Student: The target is an NYN domain-containing protein from Helicobacter bilis, and the site is a mostly helical surface. The binder is a nanobody.

Target sequence: MAVKRPRVAIVFDSENNAAQTRQRITTSMERVLRHGNVVLKAAFGFASKRLQQTYREYGITNYSRNGRIDTQKNIADMRICKYAKEHYREFDCLVIVSDDNDFTPLLTFLKEKGKRVVVYGTQKVGRMLLCESNEYYELRKVCQ

Starting binder: EVQLVESGGGLVQAGGSLRLSCVASGIIVELVAIAWYRQPPGNERDWVATIFGGDTNYADSVKGRFTVSRDNAKNTLYLQMNSLEPEDTATYYCWDFRNEIWGQGTLVTVSS

The predicted pose of the binder on its target:
């Protein structure tokens, strides 16, 4: 056998613009294969019915609850951080799909544990998040 | 150009088995997410199964009975359908997530 491929976790911040369309989920899932073998796929926060169906189709575990898009950004952020800290021994690389600077301390924590941290975001990506990441990819809008 | 061609449909008795094929051109099936959907007569298309990388995912109604697989050398997706029920009667389609392309479909009829 050749060198073992990295184990990759991808997490979606469903309430962030970076993760709010089927096309951006599709692009993220195609690109994540470049980092290694995907072992964990999870989504947090409110997601529309269309996004929830896309998550099912990709086998992305949907941890969204209660359906309120406007109120629970901090709760989704906390759940993502908890999930990553509970599972970091299962992956070598985390891909987070979000623009939100609030994840910057999570990236710092994971890097201290020897993990590679990757951000998929938009042109609105937080500067601190971008600077803390090992790699950044911009999910571009697709004109219909 | 991208094309998906489904085949292998037919008439089968309840409890029986059938294997569907989806031959792709213009894409490499190993590198993309491809799904099987089905459309029961008079109803909307429903998701059945997806293969993506080394991962497979199934709708609850088909788990344990259907298996999706891929032959990369033939650029072909398969759907093995076992323990068929009359409710599985539908036209079955491949769907390419990247290009948003459907195949022509293949009809499966499960009789009691």

Tutor: Every structure and outcome here is predicted, not measured. Numbering runs sequentially along each chain, without an antibody scheme. Each binder mutant is compared with the parent sequence, the best design so far.

Student: What does W to Y at position 95 do to binding?

Tutor: It strengthens predicted binding, so this mutant becomes the parent sequence. Either ring at this CDR3 position only grazes target R22, leaving the gain unexplained.

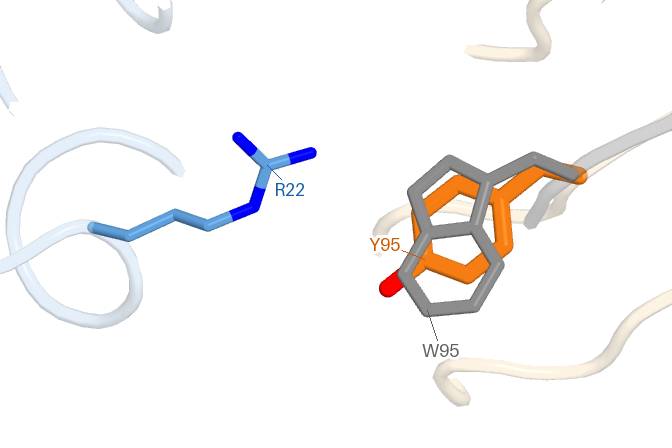
W to Y at position 95 near target R22, with the old side chain gray, the new one orange and target residues blue. These views use one predicted model apiece and draw its polar contacts as dashes; the text follows the consensus of the predictions, so the two can differ.

Student: Tell me whether N to I at position 57 affects binding.

Tutor: It seems to: predicted binding weakens sharply. In CDR2, N57 hydrogen-bonds to the backbone of target Y58. Isoleucine rests against target Y58 and G59 but cannot form that bond, which may explain the loss.

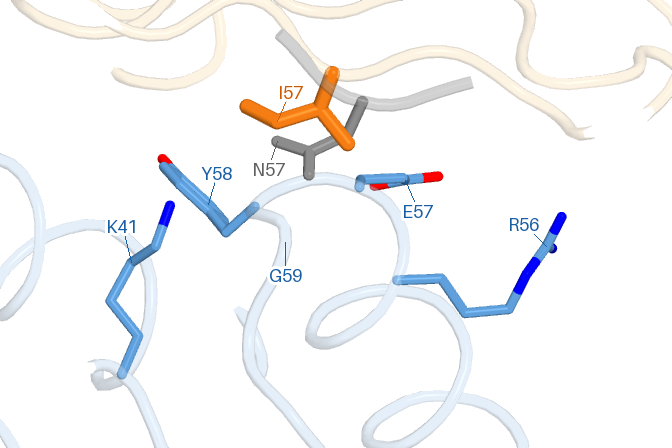
N to I at position 57, near target E57, Y58 and G59.

Student: Does combining F to N at position 97 with E to D at position 100 gain or lose affinity?

Tutor: It gains predicted affinity, and both CDR3 edits are kept. F97 lies against target R22, E57 and Y58, whereas N97 hydrogen-bonds to R22 and E57. E100 brushes target Q23, while D100 has no lasting contact. Asparagine plausibly suits this charged patch, though neither edit earns the credit alone.

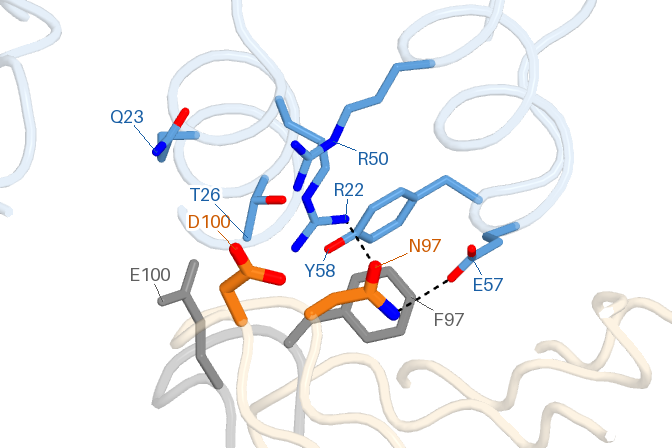
F to N at position 97 and E to D at position 100, near target R22, Q23, E57 and Y58.

Student: What does D to P at position 100 do?

Tutor: It greatly weakens modelled binding. Neither residue steadily touches the target, but binder Y37, W47 and T50 lose contacts. Proline may distort the loop.

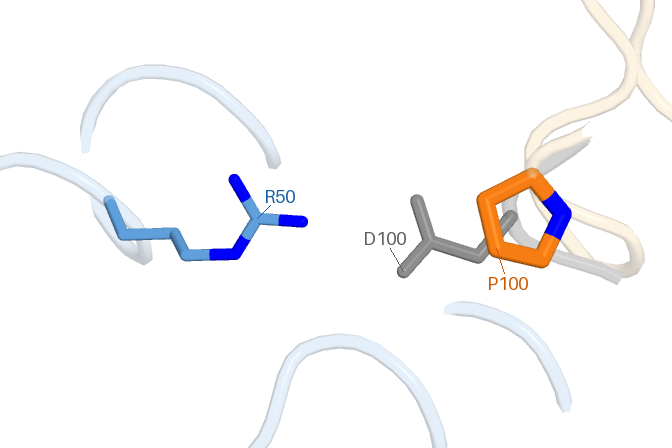
D to P at position 100, near target R50.

Student: Tell me whether R to S at position 98 matters.

Tutor: It seems to: computed binding falls steeply. In CDR3, R98 forms a salt bridge with target E30. Serine hydrogen-bonds there, but probably cannot replace arginine's charge and reach.

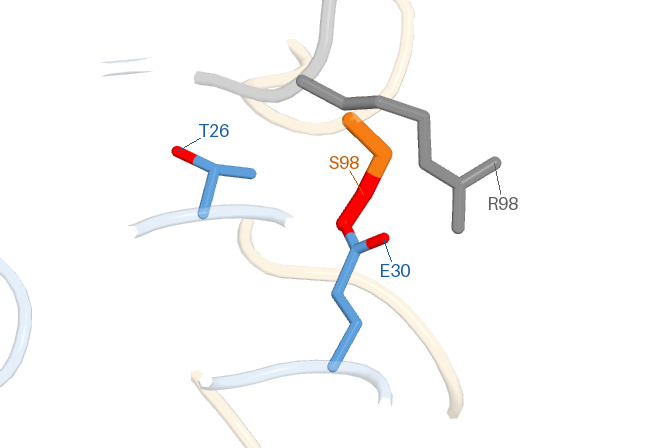
R to S at position 98, near target T26 and E30.

Student: Explain whether N to L at position 57 with N to G at position 97 gains or loses affinity.

Tutor: It loses much of its predicted affinity. Both edits remove side chains that hydrogen-bond to target E57. The mutant has no reliable placement, and the blame cannot be divided.

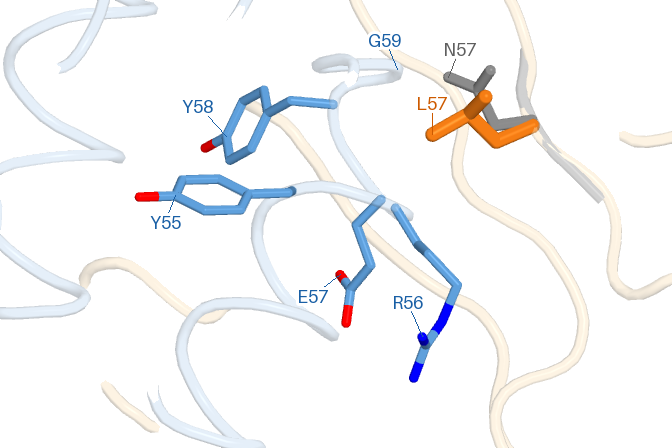
N to L at position 57, overlaid on the parent sequence's pose near target E57, Y58 and G59.

Student: What do D to K at position 55 and N to D at position 97 do together?

Tutor: They weaken predicted binding severely, leaving no trustworthy pose. D55 in CDR2 normally pairs with target K41, which lysine might repel. Likewise, D97 might repel target E57, a partner of N97. Either could be responsible.

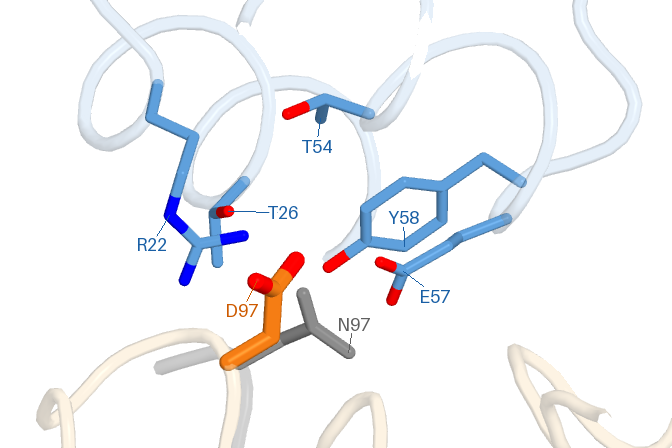
N to D at position 97, overlaid on the parent sequence's pose near target R22 and E57.

Student: Tell me whether T to H at position 50 affects binding.

Tutor: It seems to: modelled binding is far weaker, and the placement uncertain. T50 in CDR2 nestles against target E57 and hydrogen-bonds to it. Histidine may be too bulky there.

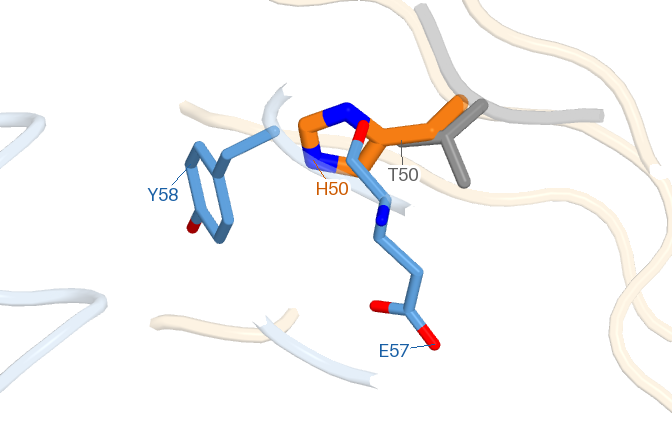
T to H at position 50, near target E57 and Y58.

Student: Does N to S at position 97 gain or lose affinity?

Tutor: It loses predicted affinity heavily. Serine still bonds to target R22 but no longer to E57, suggesting that asparagine's longer amide is better at linking several partners.

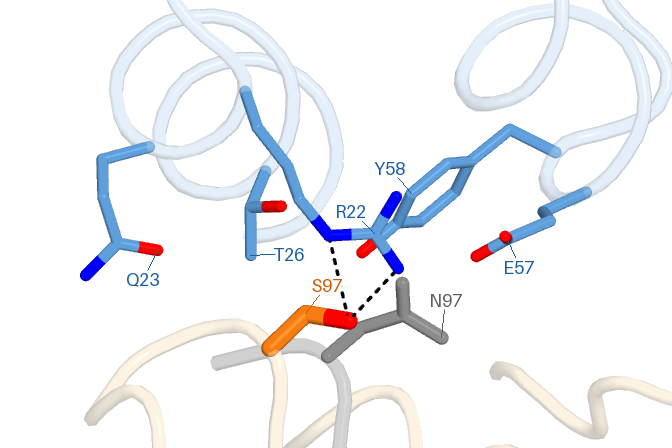
N to S at position 97, near target R22, Q23 and E57.

Student: What does T to L at position 50 do?

Tutor: It greatly weakens computed binding, and no dependable pose emerges. Leucine adds bulk and lacks the hydroxyl that bonds to target E57, and either difference could matter.

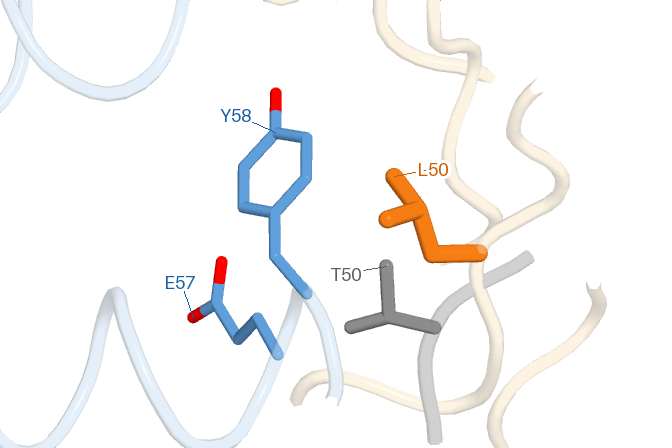
T to L at position 50, near target E57 and Y58.

Student: Tell me whether R to K at position 98 changes binding.

Tutor: It seems to: predicted binding drops sharply. Lysine still touches target E30, but the salt bridge disappears, as do bonds from binder T50 and N97 to target E57. Positive charge apparently is not enough without arginine's broad guanidinium group.

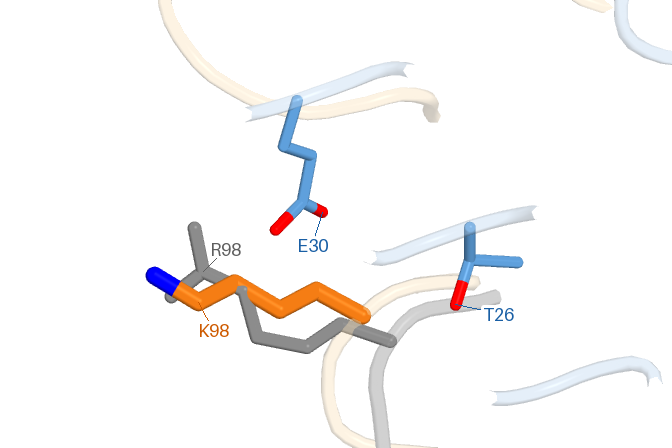
R to K at position 98, near target T26 and E30.

Student: Explain whether D to N at position 55 gains or loses affinity.

Tutor: It loses a great deal of modelled affinity. Asparagine is similar in size but neutral, and the salt bridge to target K41 vanishes without a replacement. That points to the charge.

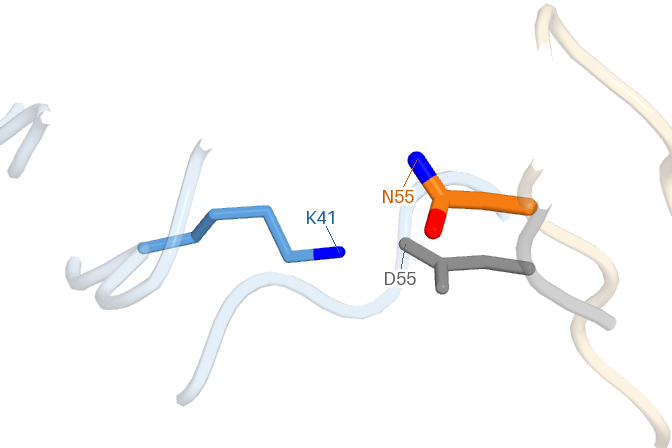
D to N at position 55, near target K41.

Student: What do T to I at position 50 and D to E at position 100 do?

Tutor: They weaken predicted binding drastically, with no clear pose. D100 has no stable contact to lose, so removing the bond from T50 to target E57 is the likelier cause, though it is not isolated.

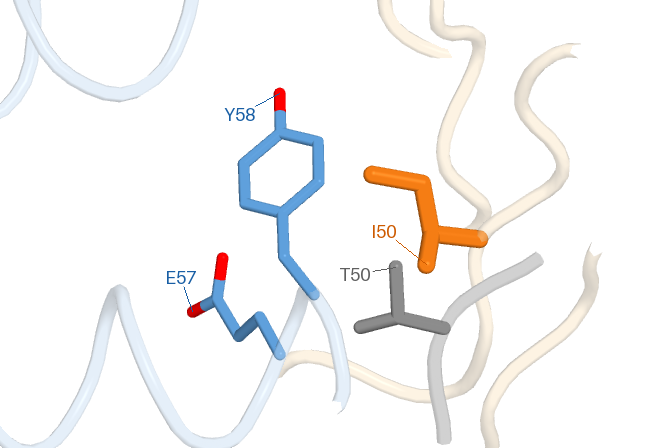
T to I at position 50, near target E57 and Y58.

Student: Tell me whether V to F at position 29 with Y to W at position 95 affects binding.

Tutor: It seems to: computed binding weakens. Position 29 in CDR1 has no steady target contact either way. Y95 by now hydrogen-bonds to target R22, while W95 only leans on it, and binder N97 trades target E57 for Y58. This mutant alone cannot separate the edits.

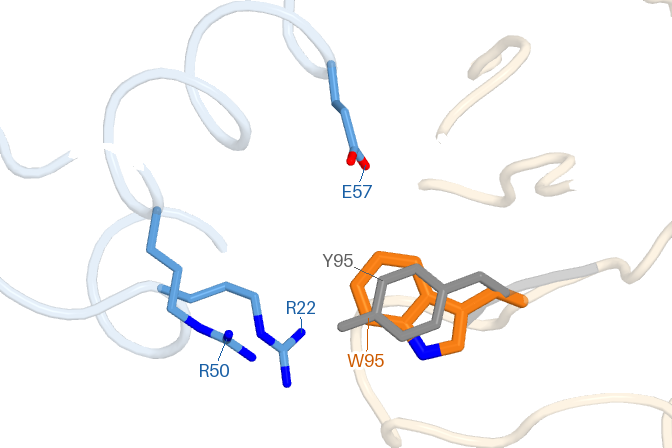
Y to W at position 95, near target R22, R50 and E57.

Student: Does R to N at position 98 gain or lose affinity?

Tutor: It loses predicted affinity by a wide margin and cannot be placed reliably. Short, neutral asparagine cannot supply the salt bridge to target E30, which is the probable reason.

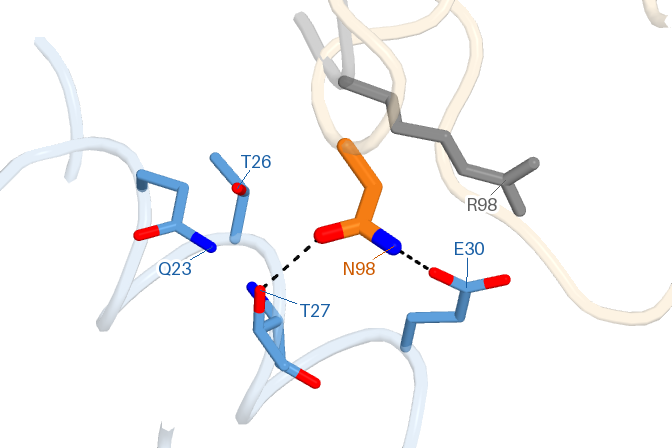
R to N at position 98, near target T26, T27 and E30.

Student: What does Y to W at position 95 do alone?

Tutor: It strengthens predicted binding and is kept. W95 gives up tyrosine's hydrogen bond but stays against target R22. Binder D100 gains a salt bridge to that arginine, and N97 exchanges its bond to target E57 for bonds to T26 and Y58. The preferred ring apparently depends on the neighbours at 97 and 100, and the earlier paired loss now points to F29.

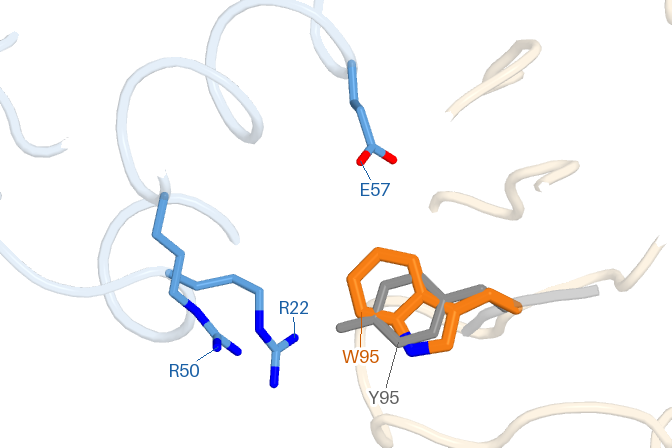
Y to W at position 95, near target R22, R50 and E57.

Student: Which design is best overall?

Tutor: That last mutant, which is predicted to bind far better than the start. Its net edits are F to N at position 97 and E to D at position 100.

Final binder: EVQLVESGGGLVQAGGSLRLSCVASGIIVELVAIAWYRQPPGNERDWVATIFGGDTNYADSVKGRFTVSRDNAKNTLYLQMNSLEPEDTATYYCWDNRNDIWGQGTLVTVSS

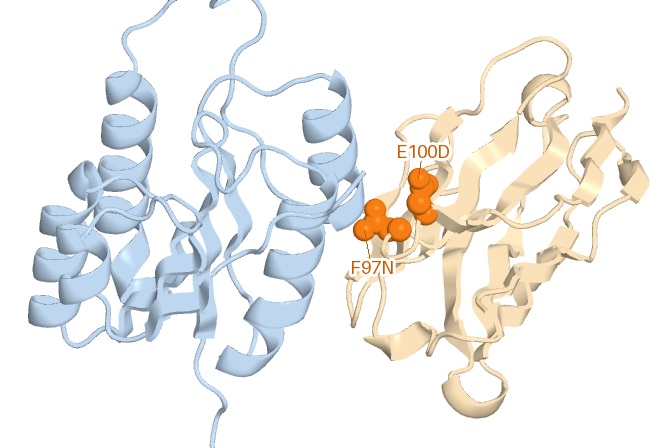
The final complex, with the target pale blue, the binder pale orange and side chains that differ from the start as orange spheres.

Student: So what does this target want from a binder?

Tutor: The predictions favor closely matched polar groups: aspartate at binder position 55 for target K41, arginine at 98 for target E30, and small, hydroxyl-bearing threonine at 50 for target E57. Asparagine suits 57, where it bonds to the target backbone, and 97, where it links target R22, T26 and Y58. Alongside N97, binder W95 and D100 are favored around target R22.

Binder F52 covers target M29, E30, L33 and Y58, while framework Y37 and W47 meet target E57, though no edit tests these. The predictions argue against bulk at binder position 50, aliphatic residues at 57, serine at 97, proline at 100 and probably phenylalanine at 29. They also disfavor even conservative swaps at 55 and 98.